Reading a greasy helix through a nanobody's third loop

The target is a DUF3047 domain-containing protein from Bdellovibrionales, and the binder is a nanobody, a single antibody domain that makes contact mostly through three loops, CDR1 to CDR3. The structures and rankings below come from a structure prediction model, and no experiment has tested them. Residues are numbered sequentially along each chain.

Target sequence: MLQSETLMKNLSRLMFAAFIIPLQPTDWKILKYGSIPPNKVEFSEDHMKVSVNSSNNPIIFPLKEPVEYSGFEASFSVSGNPMPAVKEWDDDALVRIGFVAEGERTMNRALLWFSPSWIKELFHLAPKGSGIDKIYFFNLGRPNQTLGQKRIFPKTKDLVSEEIVALYKEGQKDYKISHSFQKPRKIAGLWLSMDGDVTKTKFDVIVKEIKLLEPMKAVEK

Starting nanobody: QVQLQESGGGLVQAGGSLRLSCTYSGQTSSIYAMGWFRQAPGKERETVATIKWSNGKTQYADAVKGRFTISRDNAKDTVYLEMNSLKPEDTAVYYCASVSTSRSIYFFYNWGQGTQVTVSS

Modelled complex:
């Protein structure tokens, strides 16, 4: 009886803590990738709608302080025509959910002065005296892409990492992604990118919820 | 993916003029901006002048404003740095650089080999 009660009590004390990312316009920075036309971003009480029309842009949520997280969950819908009409498929992902991790990489003032503004914003996510490790993208890919495929771009000096963690399926509107980071990471911000500029596609993404998962810990009484 | 080649460096008397050239080739449609940087012995590399590809907008370091001019000649695939009223403090290795963007979220820098400019008093 007491051991049974203690076991149930111990199991109920095992909790996952999560940070639910607010979906309010004042919390997000809507940037541009240079001359690429930006997506239309609209906020409602409980969601963010991103309208893609041969367009793409960085949609950024800065965290106030980098804190360690073990993974994330995301719920969103895709509607419209995300599949390209052309014969040749682009290997671009539809939805990129990115997490900017704190690290030691900095960029000197000369290079920042030379760089596009979105690169400046990326490095400004790090607290003073700190830097960036990488942007870790977790993507909804197109059906011709390979689940679990990772890409590394040495020309960015390994600043960007991406992985296909789900595939678009024709007829499927709603998606829920749950993914663990390889190890707990200090996250400085979120970096969303809904890609339609290369594929010349027109679709909508409704972001319903994104949450960062803290490492599991015991609750104290 | 973008190749850069500088020319036009050399020895010049203080008060003199020099024009540096940088020819660019390869995937030039990806260029966001080009610029000139310089590095004197024992100092960090610093920006001298930049030109944005989309609108031709230029920026200059305070130390060279009014003396140096960056320009672009699309017909010759060349960016120039016209340097006037040269001072011994302008002595450095000058580097041509580009920043390119590819597929929205990717960017990279390319550097030339550098050309020496020496300004004697």

The site poses a mixed chemical problem. Its centre is a target helix rich in nonpolar and aromatic side chains (A110, L111, W113, F114), continuing through P116 to W118, I119, L122 and F123. Around this greasy surface lie charged target residues: D91, R96, R151, K155 and E162. A binder must cover the first without burying unpaired charge, and meet the second with suitable partners. In the starting model, the binder's CDR3 does most of this work. Its F107 packs against W118, I119 and L159, its Y109 against M107, L111 and F114 with a hydrogen bond to S115, and its R103 forms a salt bridge with D91. CDR1 adds Y32 on P116, and the framework adds F37, T47 and W111 along the helix. Each step below is compared with the running best, which at the outset is the starting design.

Step 1. The replacement is Q59→F, in CDR2. It ranks level with the running best, which stays as it is. Q59 packs against the target's W113 and hydrogen-bonds to it; F59 keeps no steady contact with the target, and the binder's T47 also loses its packing on W113. An aromatic side chain might be expected to suit a tryptophan, but none of that appears here. The contacts do not explain why their loss costs nothing; perhaps this edge of the interface contributes little.

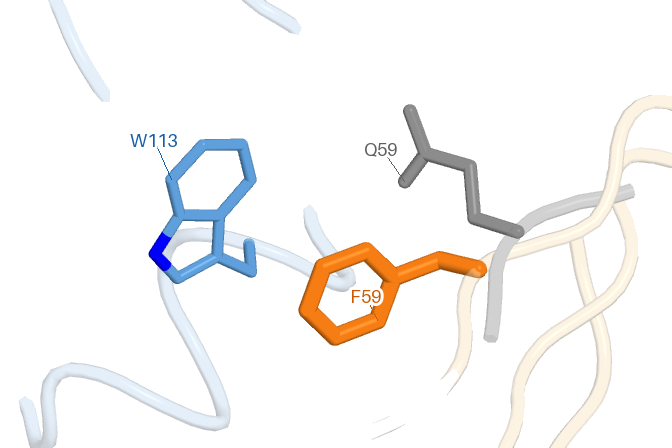
Q59→F in close-up, with the old side chain in gray, the new one in orange and the target's W113 in blue. Here and below, any dashes link polar atoms that lie close in one sampled model; the text follows the consensus of the predictions, so the two can differ.

Step 2. Two CDR3 replacements come together, S98→N + S104→A. The model sees no real difference, and the running best is kept. S98 only grazes the target's F114, and N98 finds no steady contact either. S104 packs against Y33 and hydrogen-bonds to N56; A104 keeps the packing but, lacking a hydroxyl, loses the hydrogen bond. The binder's Q59 also gives up its hydrogen bond to W113. By inference, these polar contacts at the rim add little to the prediction.

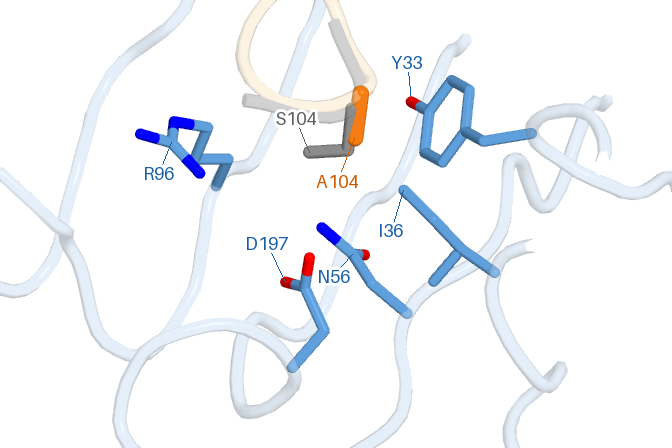
S104→A in close-up, near target residues Y33, I36, N56, R96 and D197.

Step 3. The pair is G35→R + F108→I, the first in CDR1 and the second in CDR3. It is much less likely to bind, by the model, and is dropped. In the running best, G35 lies at the margin of the target's F114 and F108 at the margin of K155. With both changed, the model no longer settles on a reliable placement, so there are no new contacts to read. A likely reason is that R35 brings bulk and positive charge close to a nonpolar patch, though F108→I is not tested separately here.

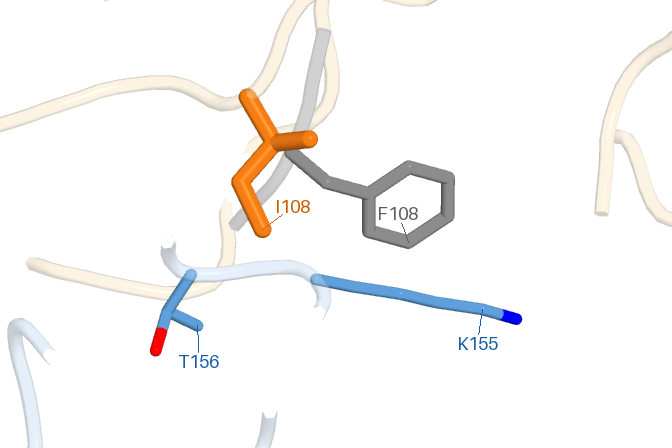
F108→I in close-up, with the variant laid onto the earlier design's pose near target residues K155 and T156.

Step 4. The replacements are S102→Y + S104→G, both in CDR3. The pair outperforms the running best in silico and replaces it. Y102 makes no steady contact with the target, as S102 did not, and G104 gives up the hydrogen bond to N56, keeping only marginal contact with Y33, I36 and W118. The gains lie next door: the binder's R103 now packs on V198, and its Y106 hydrogen-bonds to R151 and packs on E162. Glycine's lack of a side chain may give the loop room to resettle, but the two replacements cannot be separated.

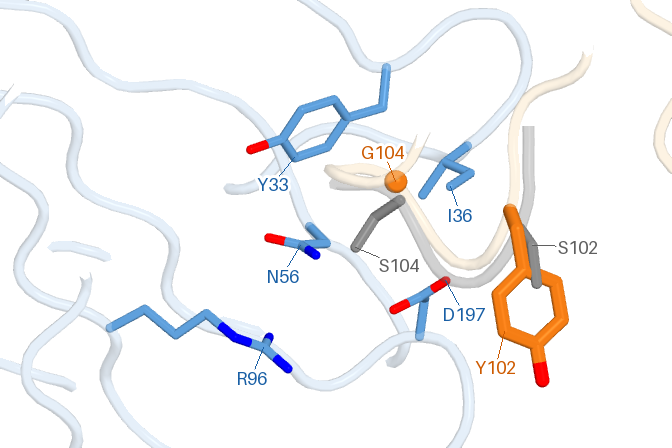
S102→Y and S104→G in close-up, near target residues Y33, I36, N56, R96 and D197.

Step 5. A single replacement, A97→W, is made at the base of CDR3. It underperforms in silico by a wide margin, so the running best stands. A97 packs on the target's F114; W97 reaches both F114 and L111, and the binder's F108 gains packing on T156. Yet the binder's A33 loses its contact with F114. The likely reason is size: a very large side chain replaces a very small one in a closely packed spot. Added contacts do not guarantee a better prediction.

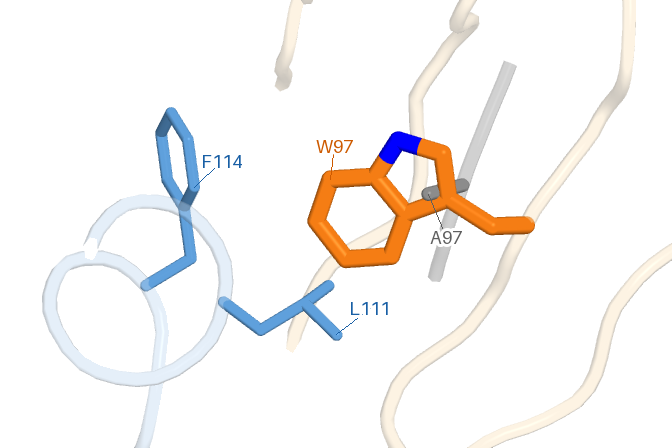
A97→W in close-up, against target residues L111 and F114.

Step 6. Y32→G + S98→L pairs a CDR1 change with a CDR3 change. The predicted outcome is far worse, and the pair is not carried forward. Y32 packs on the target's P116, while S98 just brushes F114. In the variant neither position has a reliable placement. Glycine has no side chain with which to cover P116, which may account for part of the loss; the share due to L98 remains unknown.

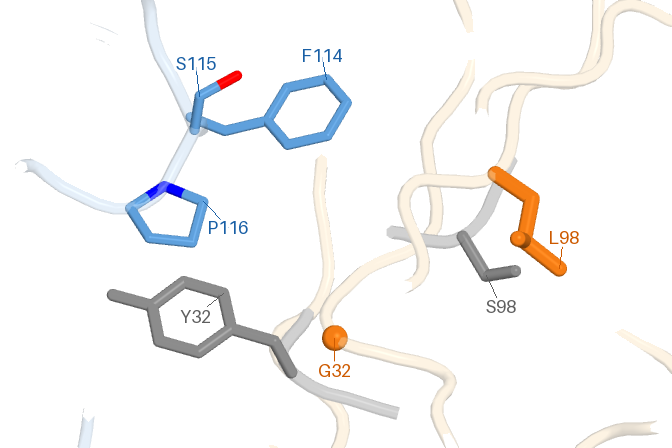
Y32→G and S98→L in close-up, near target residues F114, S115 and P116.

Step 7. The CDR3 pair I105→H + Y109→R is next. It is far less likely to bind, by the model, and the running best is unchanged. I105 packs on the target's Y33 and F137. Y109 packs on M107, L111 and F114 and hydrogen-bonds to S115. The model finds no dependable pose for the variant. By inference, two polar side chains, one of them an arginine with full positive charge, are poor substitutes where the surroundings are largely nonpolar, but the pair does not show which one does the harm.

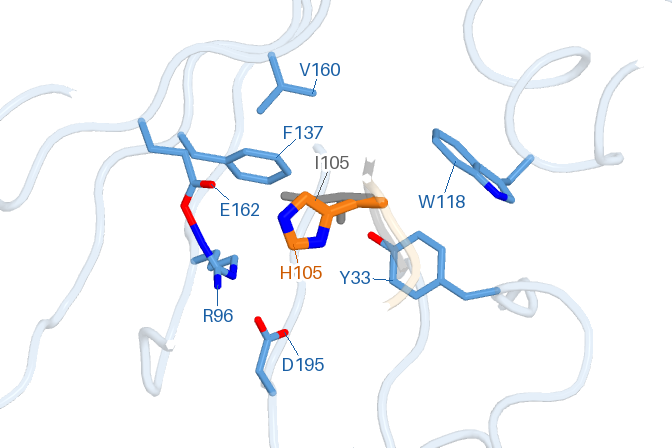
I105→H in close-up, near target residues Y33, R96, W118, F137, V160, E162 and D195.

Step 8. Two neighbours in CDR3 change, I105→Y + Y106→L. The result is more likely to bind, by the model, and becomes the running best. Y105 keeps the packing on the target's Y33 and F137, adds R96 and W191, and hydrogen-bonds to R96 and E162. L106 gives up its predecessor's hydrogen bonds to R151 and E162 but packs on F153 and V160. The binder's F107 gains F123, while R103 loses V198. Tyrosine's mix of aromatic ring and hydroxyl plausibly suits the mixed pocket at 105, though the credit belongs to the pair.

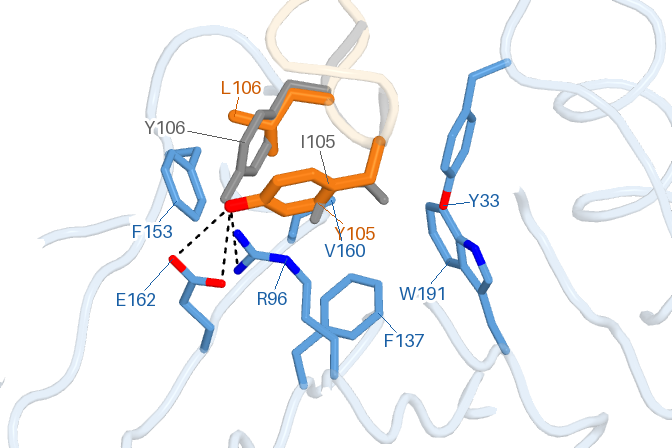
I105→Y and Y106→L in close-up, near target residues Y33, R96, F137, F153, V160, E162 and W191.

Step 9. The replacements are Y105→L + Y109→H, again in CDR3. They fall far behind the running best in silico and are set aside. L105 still packs on the target's Y33, R96 and F137 but loses W191 and both hydrogen bonds. H109 keeps only L111, losing M107, F114 and the hydrogen bond to S115. The binder's L106 gains T156, and R103 moves away from the like charge of R151, neither of which rescues the design. The simplest inference is lost contact at two positions, with no way to divide the blame.

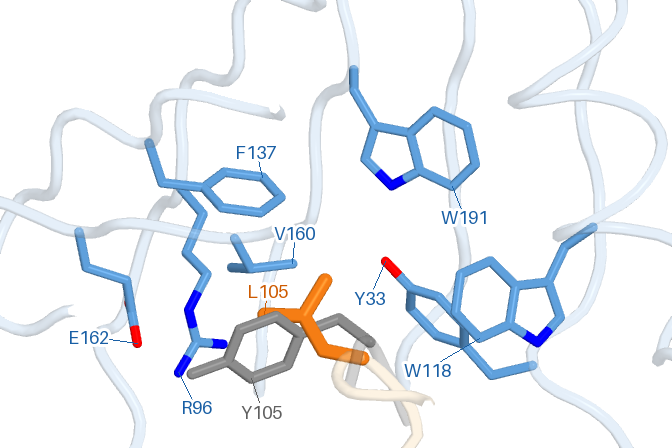
Y105→L in close-up, near target residues Y33, R96, W118, F137, V160, E162 and W191.

Step 10. V99→I, in CDR3, is tried alone. Its rank is essentially that of the running best, which is retained. V99 packs on the target's F114, and I99 packs on F114 and S115. Elsewhere the binder's A33 loses F114, and Y105 loses its hydrogen bond to R96. The slightly larger nonpolar side chain fits the surroundings, but what it gains may be offset by those losses.

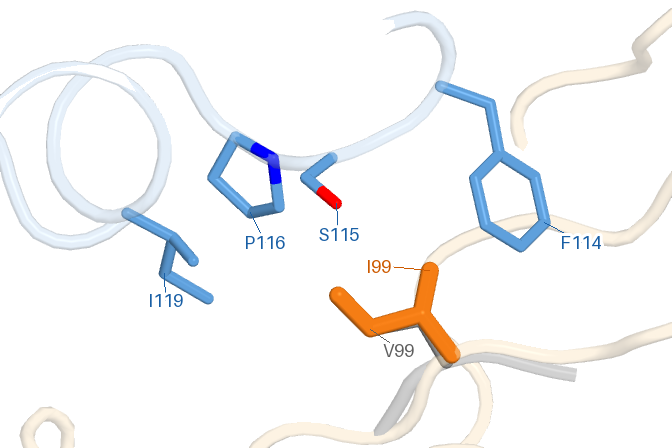
V99→I in close-up, near target residues F114, S115, P116 and I119.

Step 11. The pair is F107→H + Y109→N, in CDR3. By the model, it is much less likely to bind, and the running best stays. F107 packs on the target's W118, I119, F123 and L159, and Y109 on M107, L111 and F114 with its hydrogen bond to S115. No trustworthy pose emerges for the variant. Two large aromatic side chains give way to smaller, more polar ones on a greasy surface, a probable reason for the fall, though the two effects are not separated.

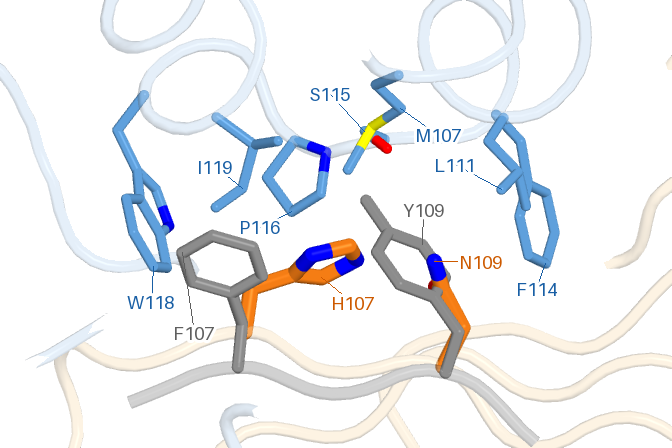
F107→H and Y109→N in close-up, near target residues M107, L111, F114, S115, P116, W118 and I119.

Step 12. F108→Y, in CDR3, is a lone replacement. The prediction barely moves, and the running best is kept. F108 packs on the target's K155, and Y108 does the same. The aromatic ring is preserved, and the extra hydroxyl brings no new contact, which fits the unchanged outcome.

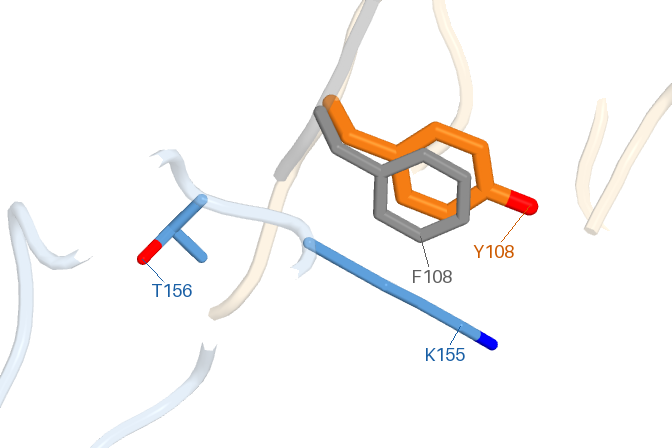
F108→Y in close-up, near target residues K155 and T156.

Step 13. Here Y105→V + F107→M are combined in CDR3. The pair neither outperforms nor underperforms the running best in silico, so nothing is carried forward. V105 keeps the target's Y33 and F137 and gains W118, but loses R96, W191 and both hydrogen bonds. M107 keeps W118 and I119 and gains P116, losing F123 and L159. The binder's Q27 also loses its hydrogen bond to K155, and Y109 its packing on M107. Both new side chains are nonpolar, which may be why the model tolerates so many losses.

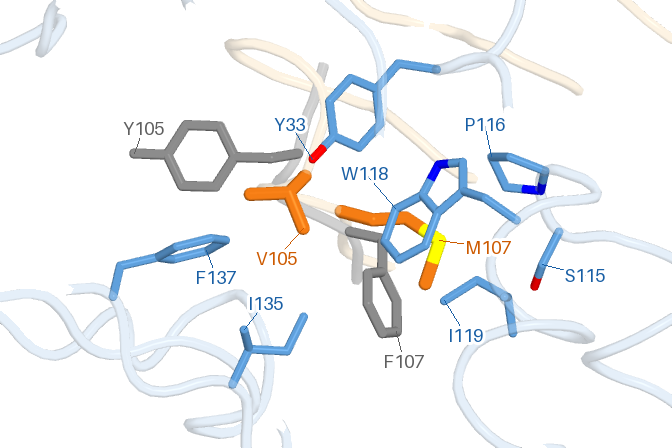
Y105→V and F107→M in close-up, near target residues Y33, S115, P116, W118, I119, I135 and F137.

Step 14. Y32→S in CDR1 is joined with Y109→F in CDR3. The pair ranks far below the running best and is discarded. S32 has only marginal contact with the target's P116, where Y32 packs firmly. F109 keeps M107 and L111 but loses F114 and, having no hydroxyl, the hydrogen bond to S115. Either loss could matter, and the pair cannot say which dominates.

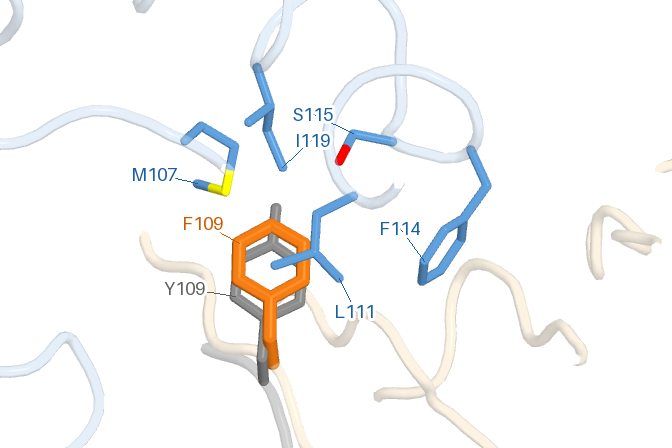
Y109→F in close-up, near target residues M107, L111, F114, S115 and I119.

Step 15. The CDR3 pair is V99→L + F108→Y. It is more likely to bind, by the model, and becomes the running best. L99 packs on the target's F114, S115 and I119, where V99 met only F114. Y108 stays on K155, the binder's Y102 now joins it there, and L106 gains T156. Since F108→Y alone changes nothing against this same background, the gain depends on V99→L, by itself or in combination. A plausible reason is leucine's added nonpolar reach to I119, a contact that I99 does not make.

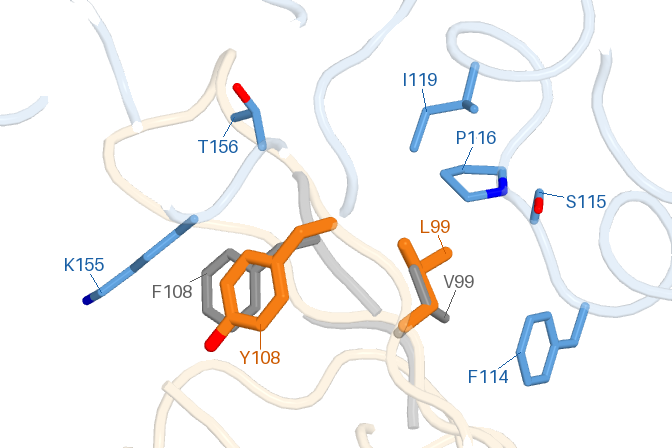
V99→L and F108→Y in close-up, near target residues F114, S115, P116, I119, K155 and T156.

Step 16. T101→I, in CDR3, is made alone. It outperforms the running best in silico and takes its place. T101 merely skims the target's W118 and I119, whereas I101 packs on both and on P116. The binder's Q59 gains a hydrogen bond to the backbone of W113, and F107 gains L122. Exchanging a partly polar side chain for a larger, nonpolar one suits this greasy patch, and here the gain can be credited to a single replacement.

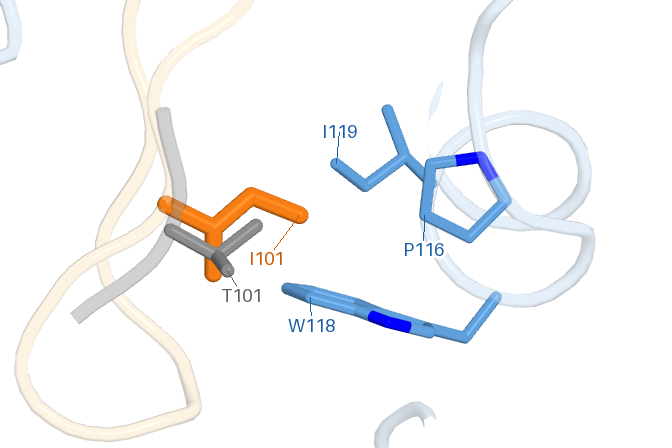
T101→I in close-up, near target residues P116, W118 and I119.

The design from step 16 is the best overall, predicted to be a far stronger candidate than the starting nanobody. It carries seven replacements, all in CDR3: V99→L, T101→I, S102→Y, S104→G, I105→Y, Y106→L and F108→Y.

Final design: QVQLQESGGGLVQAGGSLRLSCTYSGQTSSIYAMGWFRQAPGKERETVATIKWSNGKTQYADAVKGRFTISRDNAKDTVYLEMNSLKPEDTAVYYCASLSIYRGYLFYYNWGQGTQVTVSS

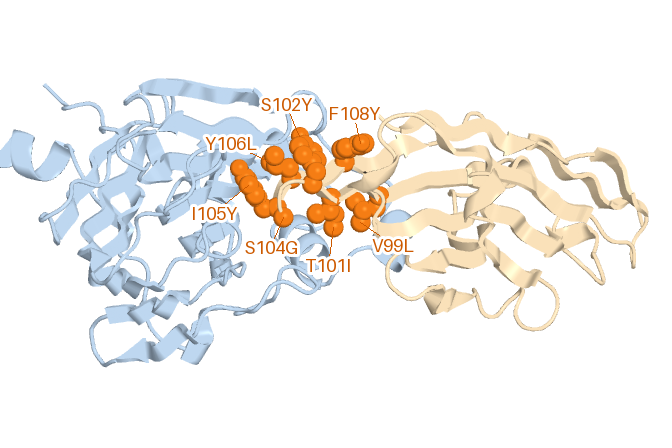
The whole final complex, with the target in pale blue, the binder in pale orange and the side chains that differ from the start as orange spheres.

What does this target want from a binder? The predictions favor a CDR3 that lays nonpolar side chains along the helix and the residues after it. Binder positions 99 and 101 are the clearest cases: leucine at 99 and isoleucine at 101 reach I119, and the latter also covers P116 and W118. Position 107 wants a large nonpolar side chain; phenylalanine serves, methionine is tolerated alongside a change at 105, and histidine appears only in a failing pair. Position 106 accepts leucine against F153 and V160.

At 105, tyrosine meets both the aromatic residues and the charged R96 and E162. Its hydrogen bonds do not look indispensable, since valine holds level when paired with F107→M. At 108, an aromatic ring over K155 is enough, with or without a hydroxyl.

Tyrosine at 109 is worth keeping. Arginine, histidine, asparagine and phenylalanine all accompany large predicted losses there, but always with a second replacement, so the case is strong rather than proven. Y32 on P116 deserves similar, more tentative care. The predictions also favor keeping position 97 small, and they advise caution about placing charge or strongly polar groups against the helix. The rim at 59 and 104 is more forgiving: losing a hydrogen bond there costs little in these models. The broad lesson is to fill the greasy centre first, and to judge a new contact by what its neighbours lose.